# Designing a nanobody against a GYD family protein

Target, a GYD family protein: MPHYISLIRYTQQGAANIKESPKRLDAAKKAAKAAKGKVHSWFLTMGKYDAVIISEFPDDETAARFLLSTGAAGNVSTQTLKAFTEDEFRKIAGSL

Starting nanobody, numbered sequentially: QVQLQESGGGLVQPGGSLRLSCAASGSITKFNLVGWYRQAPGKQREPVAISLDSELLDYAEPVKGRFTISRDNAQNKVYLQMNSLKPEDTAVYYCWLFDFGTGKESWGQGTQVTVSS

Predicted structure:
Amino acid sequence: MPHYISLIRYTQQGAANIKESPKRLDAAKKAAKAAKGKVHSWFLTMGKYDAVIISEFPDDETAARFLLSTGAAGNVSTQTLKAFTEDEFRKIAGSL
Amino acid sequence: QVQLQESGGGLVQPGGSLRLSCAASGSITKFNLVGWYRQAPGKQREPVAISLDSELLDYAEPVKGRFTISRDNAQNKVYLQMNSLKPEDTAVYYCWLFDFGTGKESWGQGTQVTVSS
């Protein structure tokens, strides 16, 4: 399944509601499962970004529906990267 | 904070059907994540059906193919169609909404479903 890395910053609204962030993460995991996907890892980060999520979804459209549905509330600003595993990279590189 | 009230529960024979309705006191359009949970006597409340949108749905294994979650944003309602009911479906059923904006969940008061001959 395709992998995605989401780089997250809390908006002013998200920071104001930070105590509810664990419940948002639990809900995001339920949403990912409904999307036939999975949240692999979640990290609270310090620096330019406030959190990093590593996830899988069946395809890009499904990942987009998940990201728009969970982010539309205005708590986070997200930059999402489509990611390839090391094995996938080795296959790509081996075809060059 | 949206107030939720379930209806449509009751006593039904095995193999029967019920349609649960969850009426919200205000707009539910902003709630992308909605669901139904149930709690049988002496057990923990467990998810039954979770919807992220009309096509992205997750059902607990015991209810797959028998239960269908849906919603009507115009009428501020969430539904659970329950077909081919079994005695093990006996529980209090709770409507659940999650607001990613506030990080808060909303629960209904529950409706009893009893499947017995």

All structures here are generated by a model, and every effect on binding is predicted from them rather than measured.

## Side chains of CDR3

The binder's K104 forms a salt bridge with target E20. What does K104N do to binding? Predicted binding is about the same, so the starting design remains the parent, the best design so far. Asparagine makes no lasting contact, which suggests the bridge contributes little.

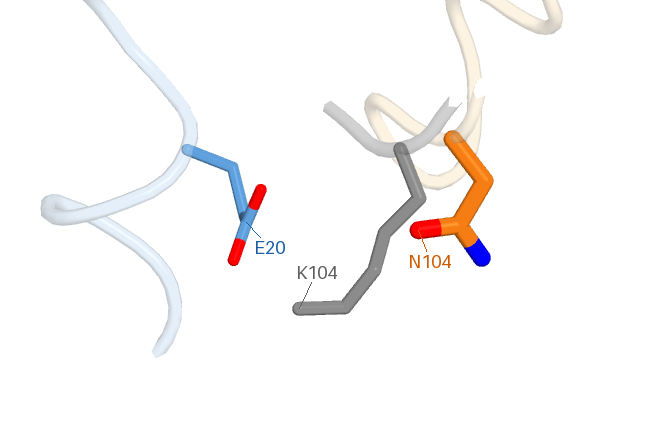
K104N beside target E20, with the old side chain in gray, the new one in orange and target residues in blue. In every panel, a dashed line is a polar contact in that particular model; a bond that most other predictions lack is treated as absent in the text.

The binder's F98 lies against target K23, R24 and A27. Is F98E expected to enhance or reduce affinity? It is expected to reduce it greatly, and the model cannot place the variant with confidence. Glutamate might seem to suit lysine and arginine, but their long hydrocarbon stems, together with the alanine, probably favor a ring over a charge.

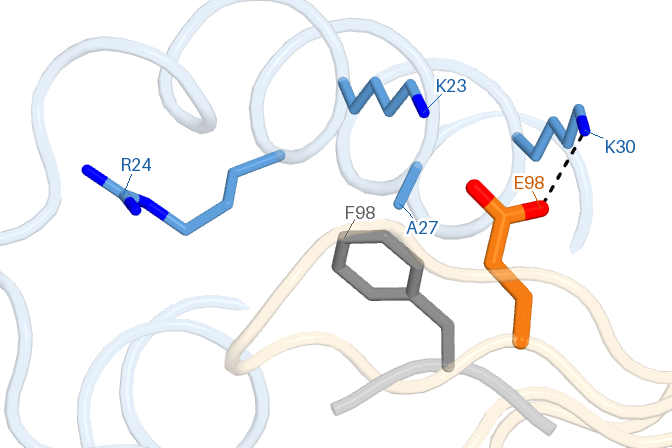
F98E with target K23, R24, A27 and K30.

## CDR2 and the CDR3 tip

The binder's E55 forms a salt bridge with target R65. Is the E55D variant predicted to bind more strongly? Yes, it appears to, and it becomes the parent. Aspartate keeps the same bridge, so the contacts do not explain the gain, though a shorter side chain may lose less freedom on binding.

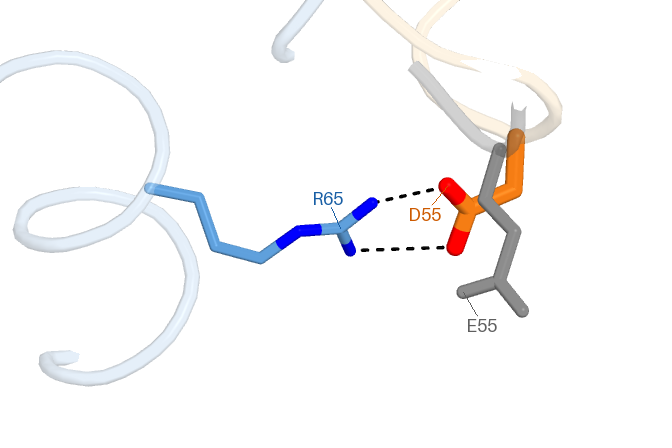
E55D with target R65.

The binder's L57 hydrogen-bonds through its backbone to target A34 and K36, while T102 and G103 only graze target E20 and R24. Can L57Y/T102S/G103W be regarded as beneficial? Yes, predicted binding improves, and all three mutations pass into the new parent. Y57 keeps the backbone bonds, S102 brushes target N75, and W103 spreads across target Y10, G14, N17, E20, S21, R24, N75 and V76. Hydrogen bonds from binder Y37 to target K30, and from the F100 and G101 backbones to target R24, are lost. Burying the broad indole ring could outweigh those losses, but this variant cannot apportion the credit.

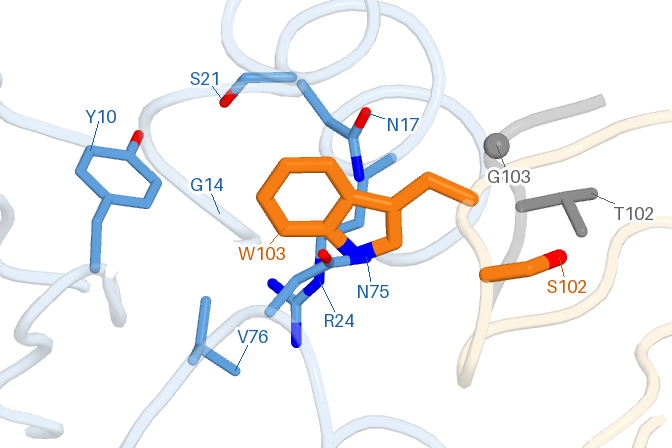
G103W and T102S with target Y10, G14, N17, S21, R24, N75 and V76.

In CDR2, L52 rests on target A31, F66 and S69, Y57 makes its backbone bonds, and D58 lies against target K33 and A34, pairing with the lysine's charge. Is L52P/Y57S/D58A likely to strengthen binding? No, it probably weakens it severely, and no reliable binding arrangement emerges. Proline may distort the loop, while the other mutations remove a ring and a charge.

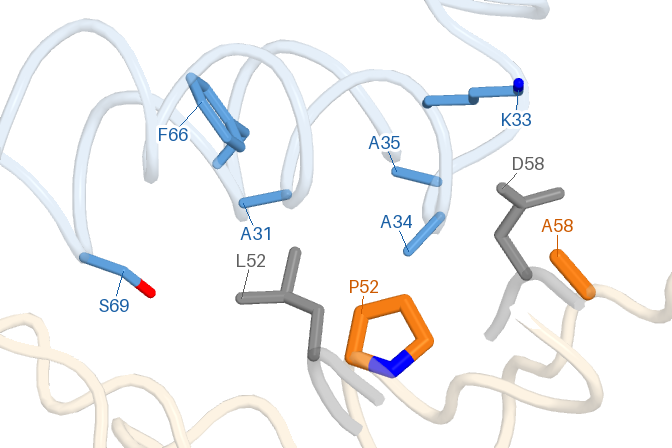
L52P and D58A with target A31, K33, A34, A35, F66 and S69.

Does D58A alone, at the binder's salt bridge with target K33, compromise binding? Yes, heavily in the prediction, again leaving the binder without a dependable placement. This mutation could account for the previous result by itself, and the carboxylate probably helps anchor CDR2.

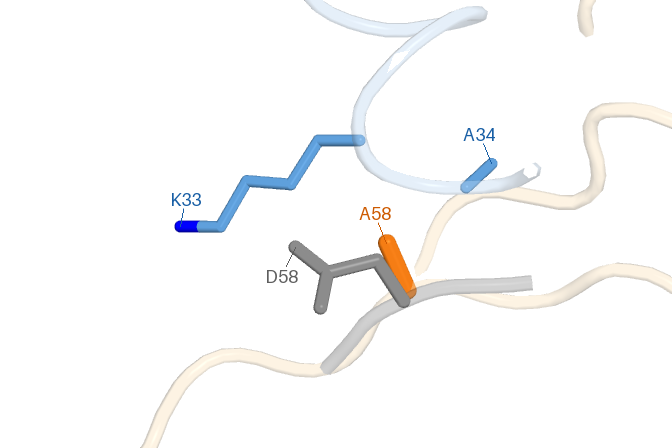
D58A overlaid on the parent's pose, with target K33 and A34.

## Along the target's helices

The binder's F100 sits on target A27, A28, A31 and T70. What does F100Q do to binding? It is predicted to impair it greatly. The binder docks differently, with glutamine merely skimming target R65, F66, S69 and T70. An alanine-rich patch offers a polar amide few partners and probably needs a hydrophobic group.

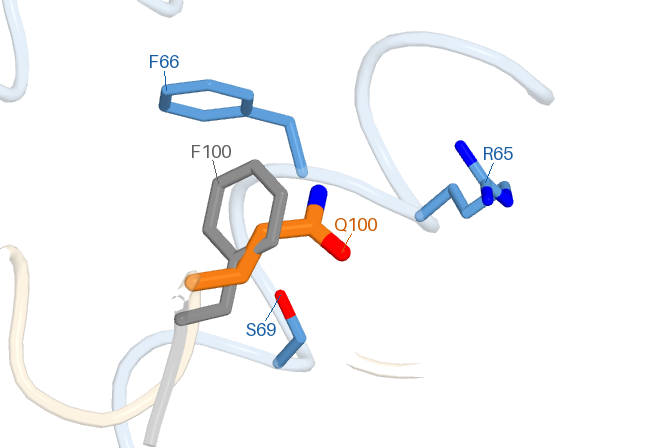
F100Q with target R65, F66 and S69, the parent superimposed on the variant's pose.

The binder's K30 backbone bonds to target S69, L33 covers target A27, K30 and A31, and Y57 holds target A34 and K36. Is K30Q/L33M/Y57R expected to enhance or reduce affinity? A large reduction is expected. The binder slides, Q30 and R57 make no persistent contact, and M33 moves to target A31, A34 and A35. Arginine may be unwelcome near the target's lysines, though any of the mutations could be responsible.

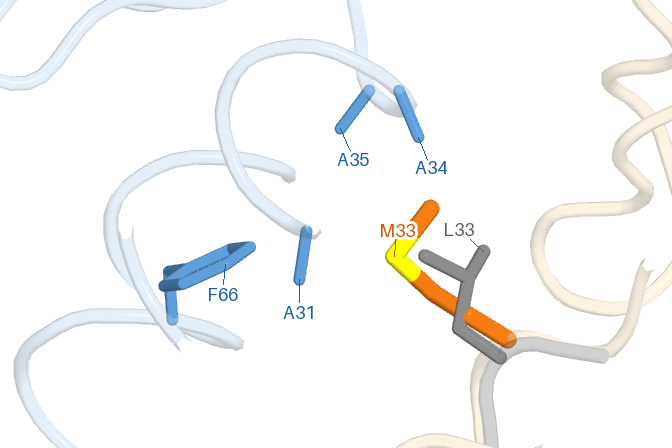
L33M with target A31, A34, A35 and F66, the parent superimposed on the variant's pose.

The binder's D53 pairs with target R65, L56 touches target A35 and R65, and W103 covers the patch around target N17 and N75. Is D53W/L56W/W103V predicted to bind more strongly? No, it appears to bind far more weakly. W53 packs against target R65 and hydrogen-bonds to S69, and W56 extends its reach to target A34, T62 and F66, but V103 retains only target E20 and R24. Extra bulk in CDR2 apparently cannot make up for giving away both a salt bridge and the CDR3 ring.

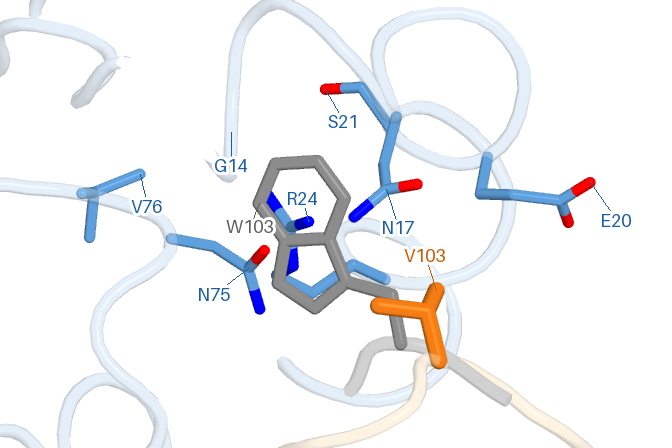
W103V with target G14, N17, E20, S21, R24, N75 and V76.

The binder's L56 and Y57 line the target stretch from A34 to K36, and E105 forms a salt bridge with target K23. Can L56N/Y57A/E105I be regarded as beneficial? No, it is predicted to be highly detrimental. The binder adopts another orientation, with N56 and A57 disengaged and I105 against target A27 and K30. Stripping hydrophobic bulk from CDR2 while removing a charge pair may loosen both sides of the interface.

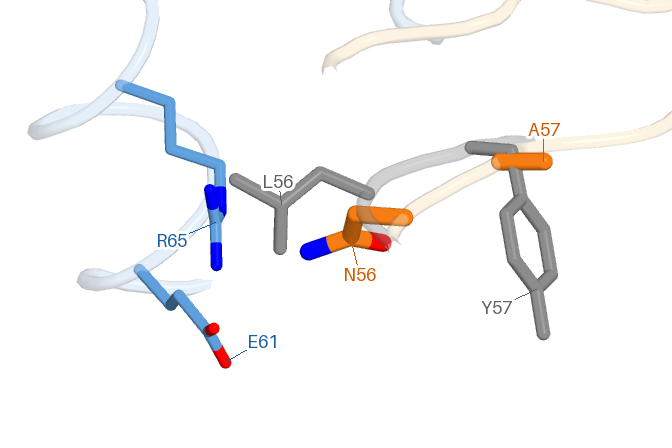
L56N and Y57A with target E61 and R65, the parent superimposed on the variant's pose.

## Ring-bearing residues and their neighbors

The binder's G101 backbone bonds to target N75, close to W103's broad patch, while Y57 bonds to target A34 and K36. Is Y57L/G101R/W103G likely to strengthen binding? No, it probably weakens it. L57 keeps the backbone bonds, and binder positions 100 to 102 gain backbone bonds to target R24, but G103 scarcely reaches the target. The added bonds seem insufficient to replace the ring's packing, although no mutation is isolated here.

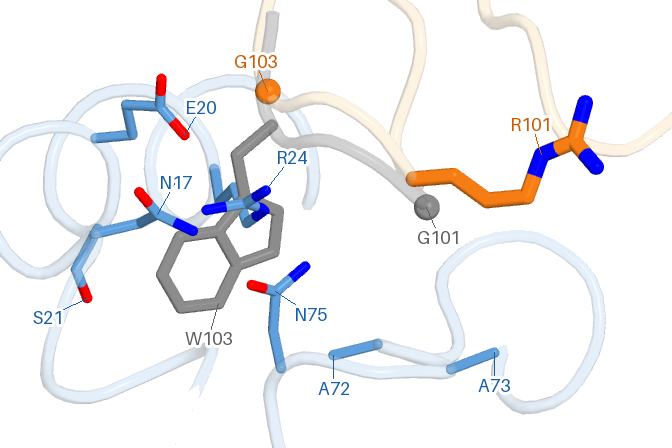
W103G and G101R with target N17, E20, S21, R24, A72, A73 and N75.

The binder's L33 and F100 share target A27 and A31, and W103 covers the patch beyond target R24. Does L33N/F100W/W103G compromise binding? Yes, the predicted loss is large, and the model finds no convincing complex. Making one hydrophobic contact polar, enlarging another and removing a third probably disrupts too much packing at once.

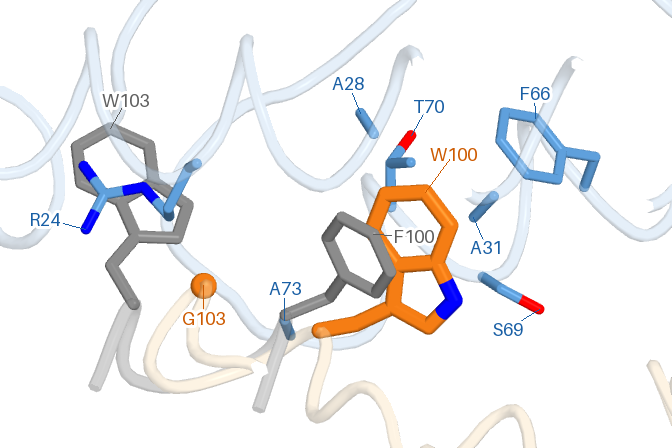
F100W and W103G with target R24, A28, A31, F66, S69, T70 and A73.

The binder's D58 pairs with target K33. What does D58T do to binding? It impairs predicted binding greatly. Threonine hydrogen-bonds to the target's A34 backbone and touches K36, but the binder shifts and loses several CDR1 contacts. With alanine also faring poorly, the negative charge looks important.

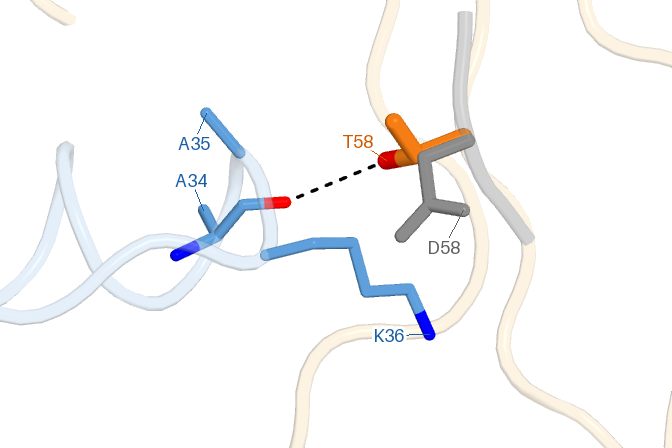
D58T with target A34, A35 and K36, the parent superimposed on the variant's pose.

The binder's F31 rests on target S69 and A72, D53 pairs with target R65, and F98 lies on target K23, R24 and A27. Is F31A/D53S/F98L expected to enhance or reduce affinity? A steep reduction is expected, with no trustworthy docking. All three loops give up a ring or a charge, so the blame cannot be assigned to one.

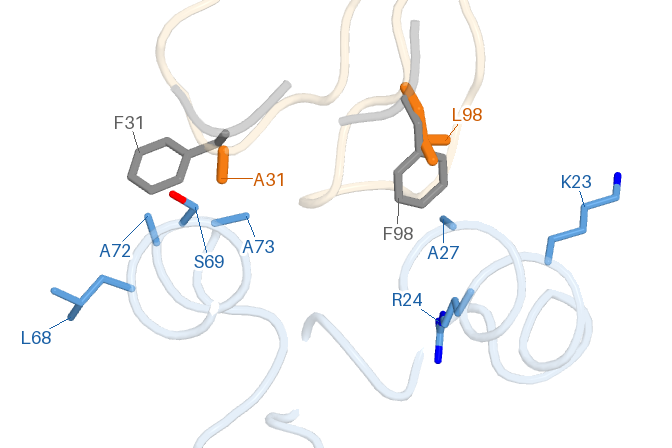
F98L and F31A with target K23, R24, A27, L68, S69, A72 and A73.

The binder's F100 covers target A27, A28, A31 and T70. Is F100W on its own predicted to bind more strongly? No, it appears to bind more weakly. Tryptophan keeps those contacts, reaches target R24 and gains a backbone bond to target N75. However, binder K30 loses its bond to target S69, and L33 loses touch with target K30. The larger ring may nudge CDR1 away, suggesting that size matters here as well as hydrophobicity.

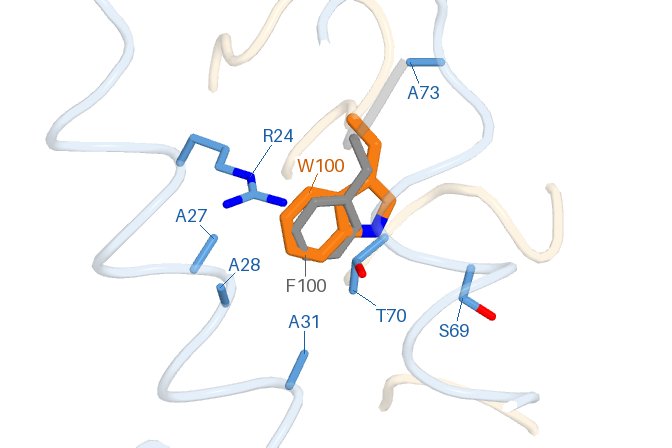
F100W with target R24, A27, A28, A31, S69, T70 and A73.

The binder's Y57 bonds through its backbone to target A34 and K36. Can Y57L alone be regarded as beneficial? No, it is predicted to be strongly detrimental. The binder shifts, L57 disengages and several CDR1 contacts disappear. Yet leucine makes those same backbone bonds in the starting design and in Y57L/G101R/W103G. Tyrosine may therefore matter particularly alongside W103, though the contacts do not reveal why.

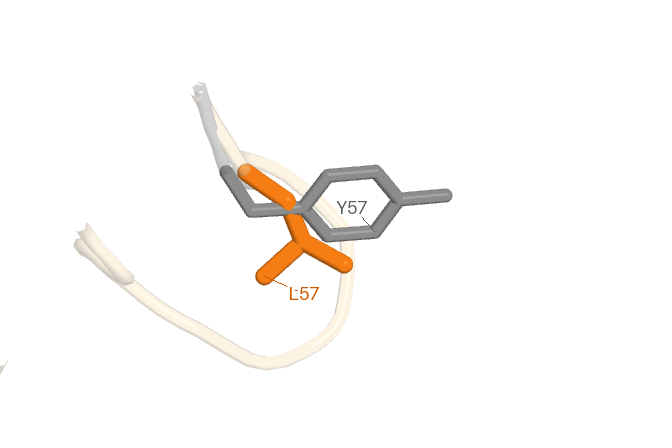
Y57L, with the parent superimposed on the variant's pose and no target residue near enough to draw.

## The whole interface

The best design is E55D/L57Y/T102S/G103W. It is predicted to bind far better than the starting nanobody, and its interface is modelled with confidence.

Final sequence: QVQLQESGGGLVQPGGSLRLSCAASGSITKFNLVGWYRQAPGKQREPVAISLDSDLYDYAEPVKGRFTISRDNAQNKVYLQMNSLKPEDTAVYYCWLFDFGSWKESWGQGTQVTVSS

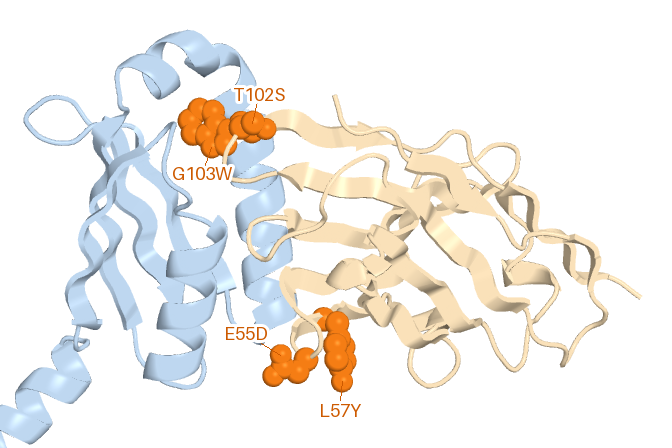
The final complex, with the target in pale blue, the binder in pale orange and the side chains that differ from the start as orange spheres.

The predictions favor a binder that covers this target's helices with well-fitted hydrophobic groups and meets its basic residues with acids. In CDR3, that means phenylalanine at 98 against target K23, R24 and A27, phenylalanine at 100 on the alanine-rich patch, and probably tryptophan at 103 near target N17 and N75. In CDR2, they favor aspartate at 58 for target K33, aspartate over glutamate at 55 for target R65, and tyrosine at 57, at least when W103 is present. The binder's F31, L33, L52, D53, L56 and E105 also make contacts, but change only in combinations, so their individual worth is uncertain. Its K104 appears dispensable.

The predictions argue against a neutral residue at binder position 58, an acid at 98, and a polar or oversized side chain at 100. They also caution against trading established packing or salt bridges for new hydrogen bonds, especially when the trade moves the whole binder.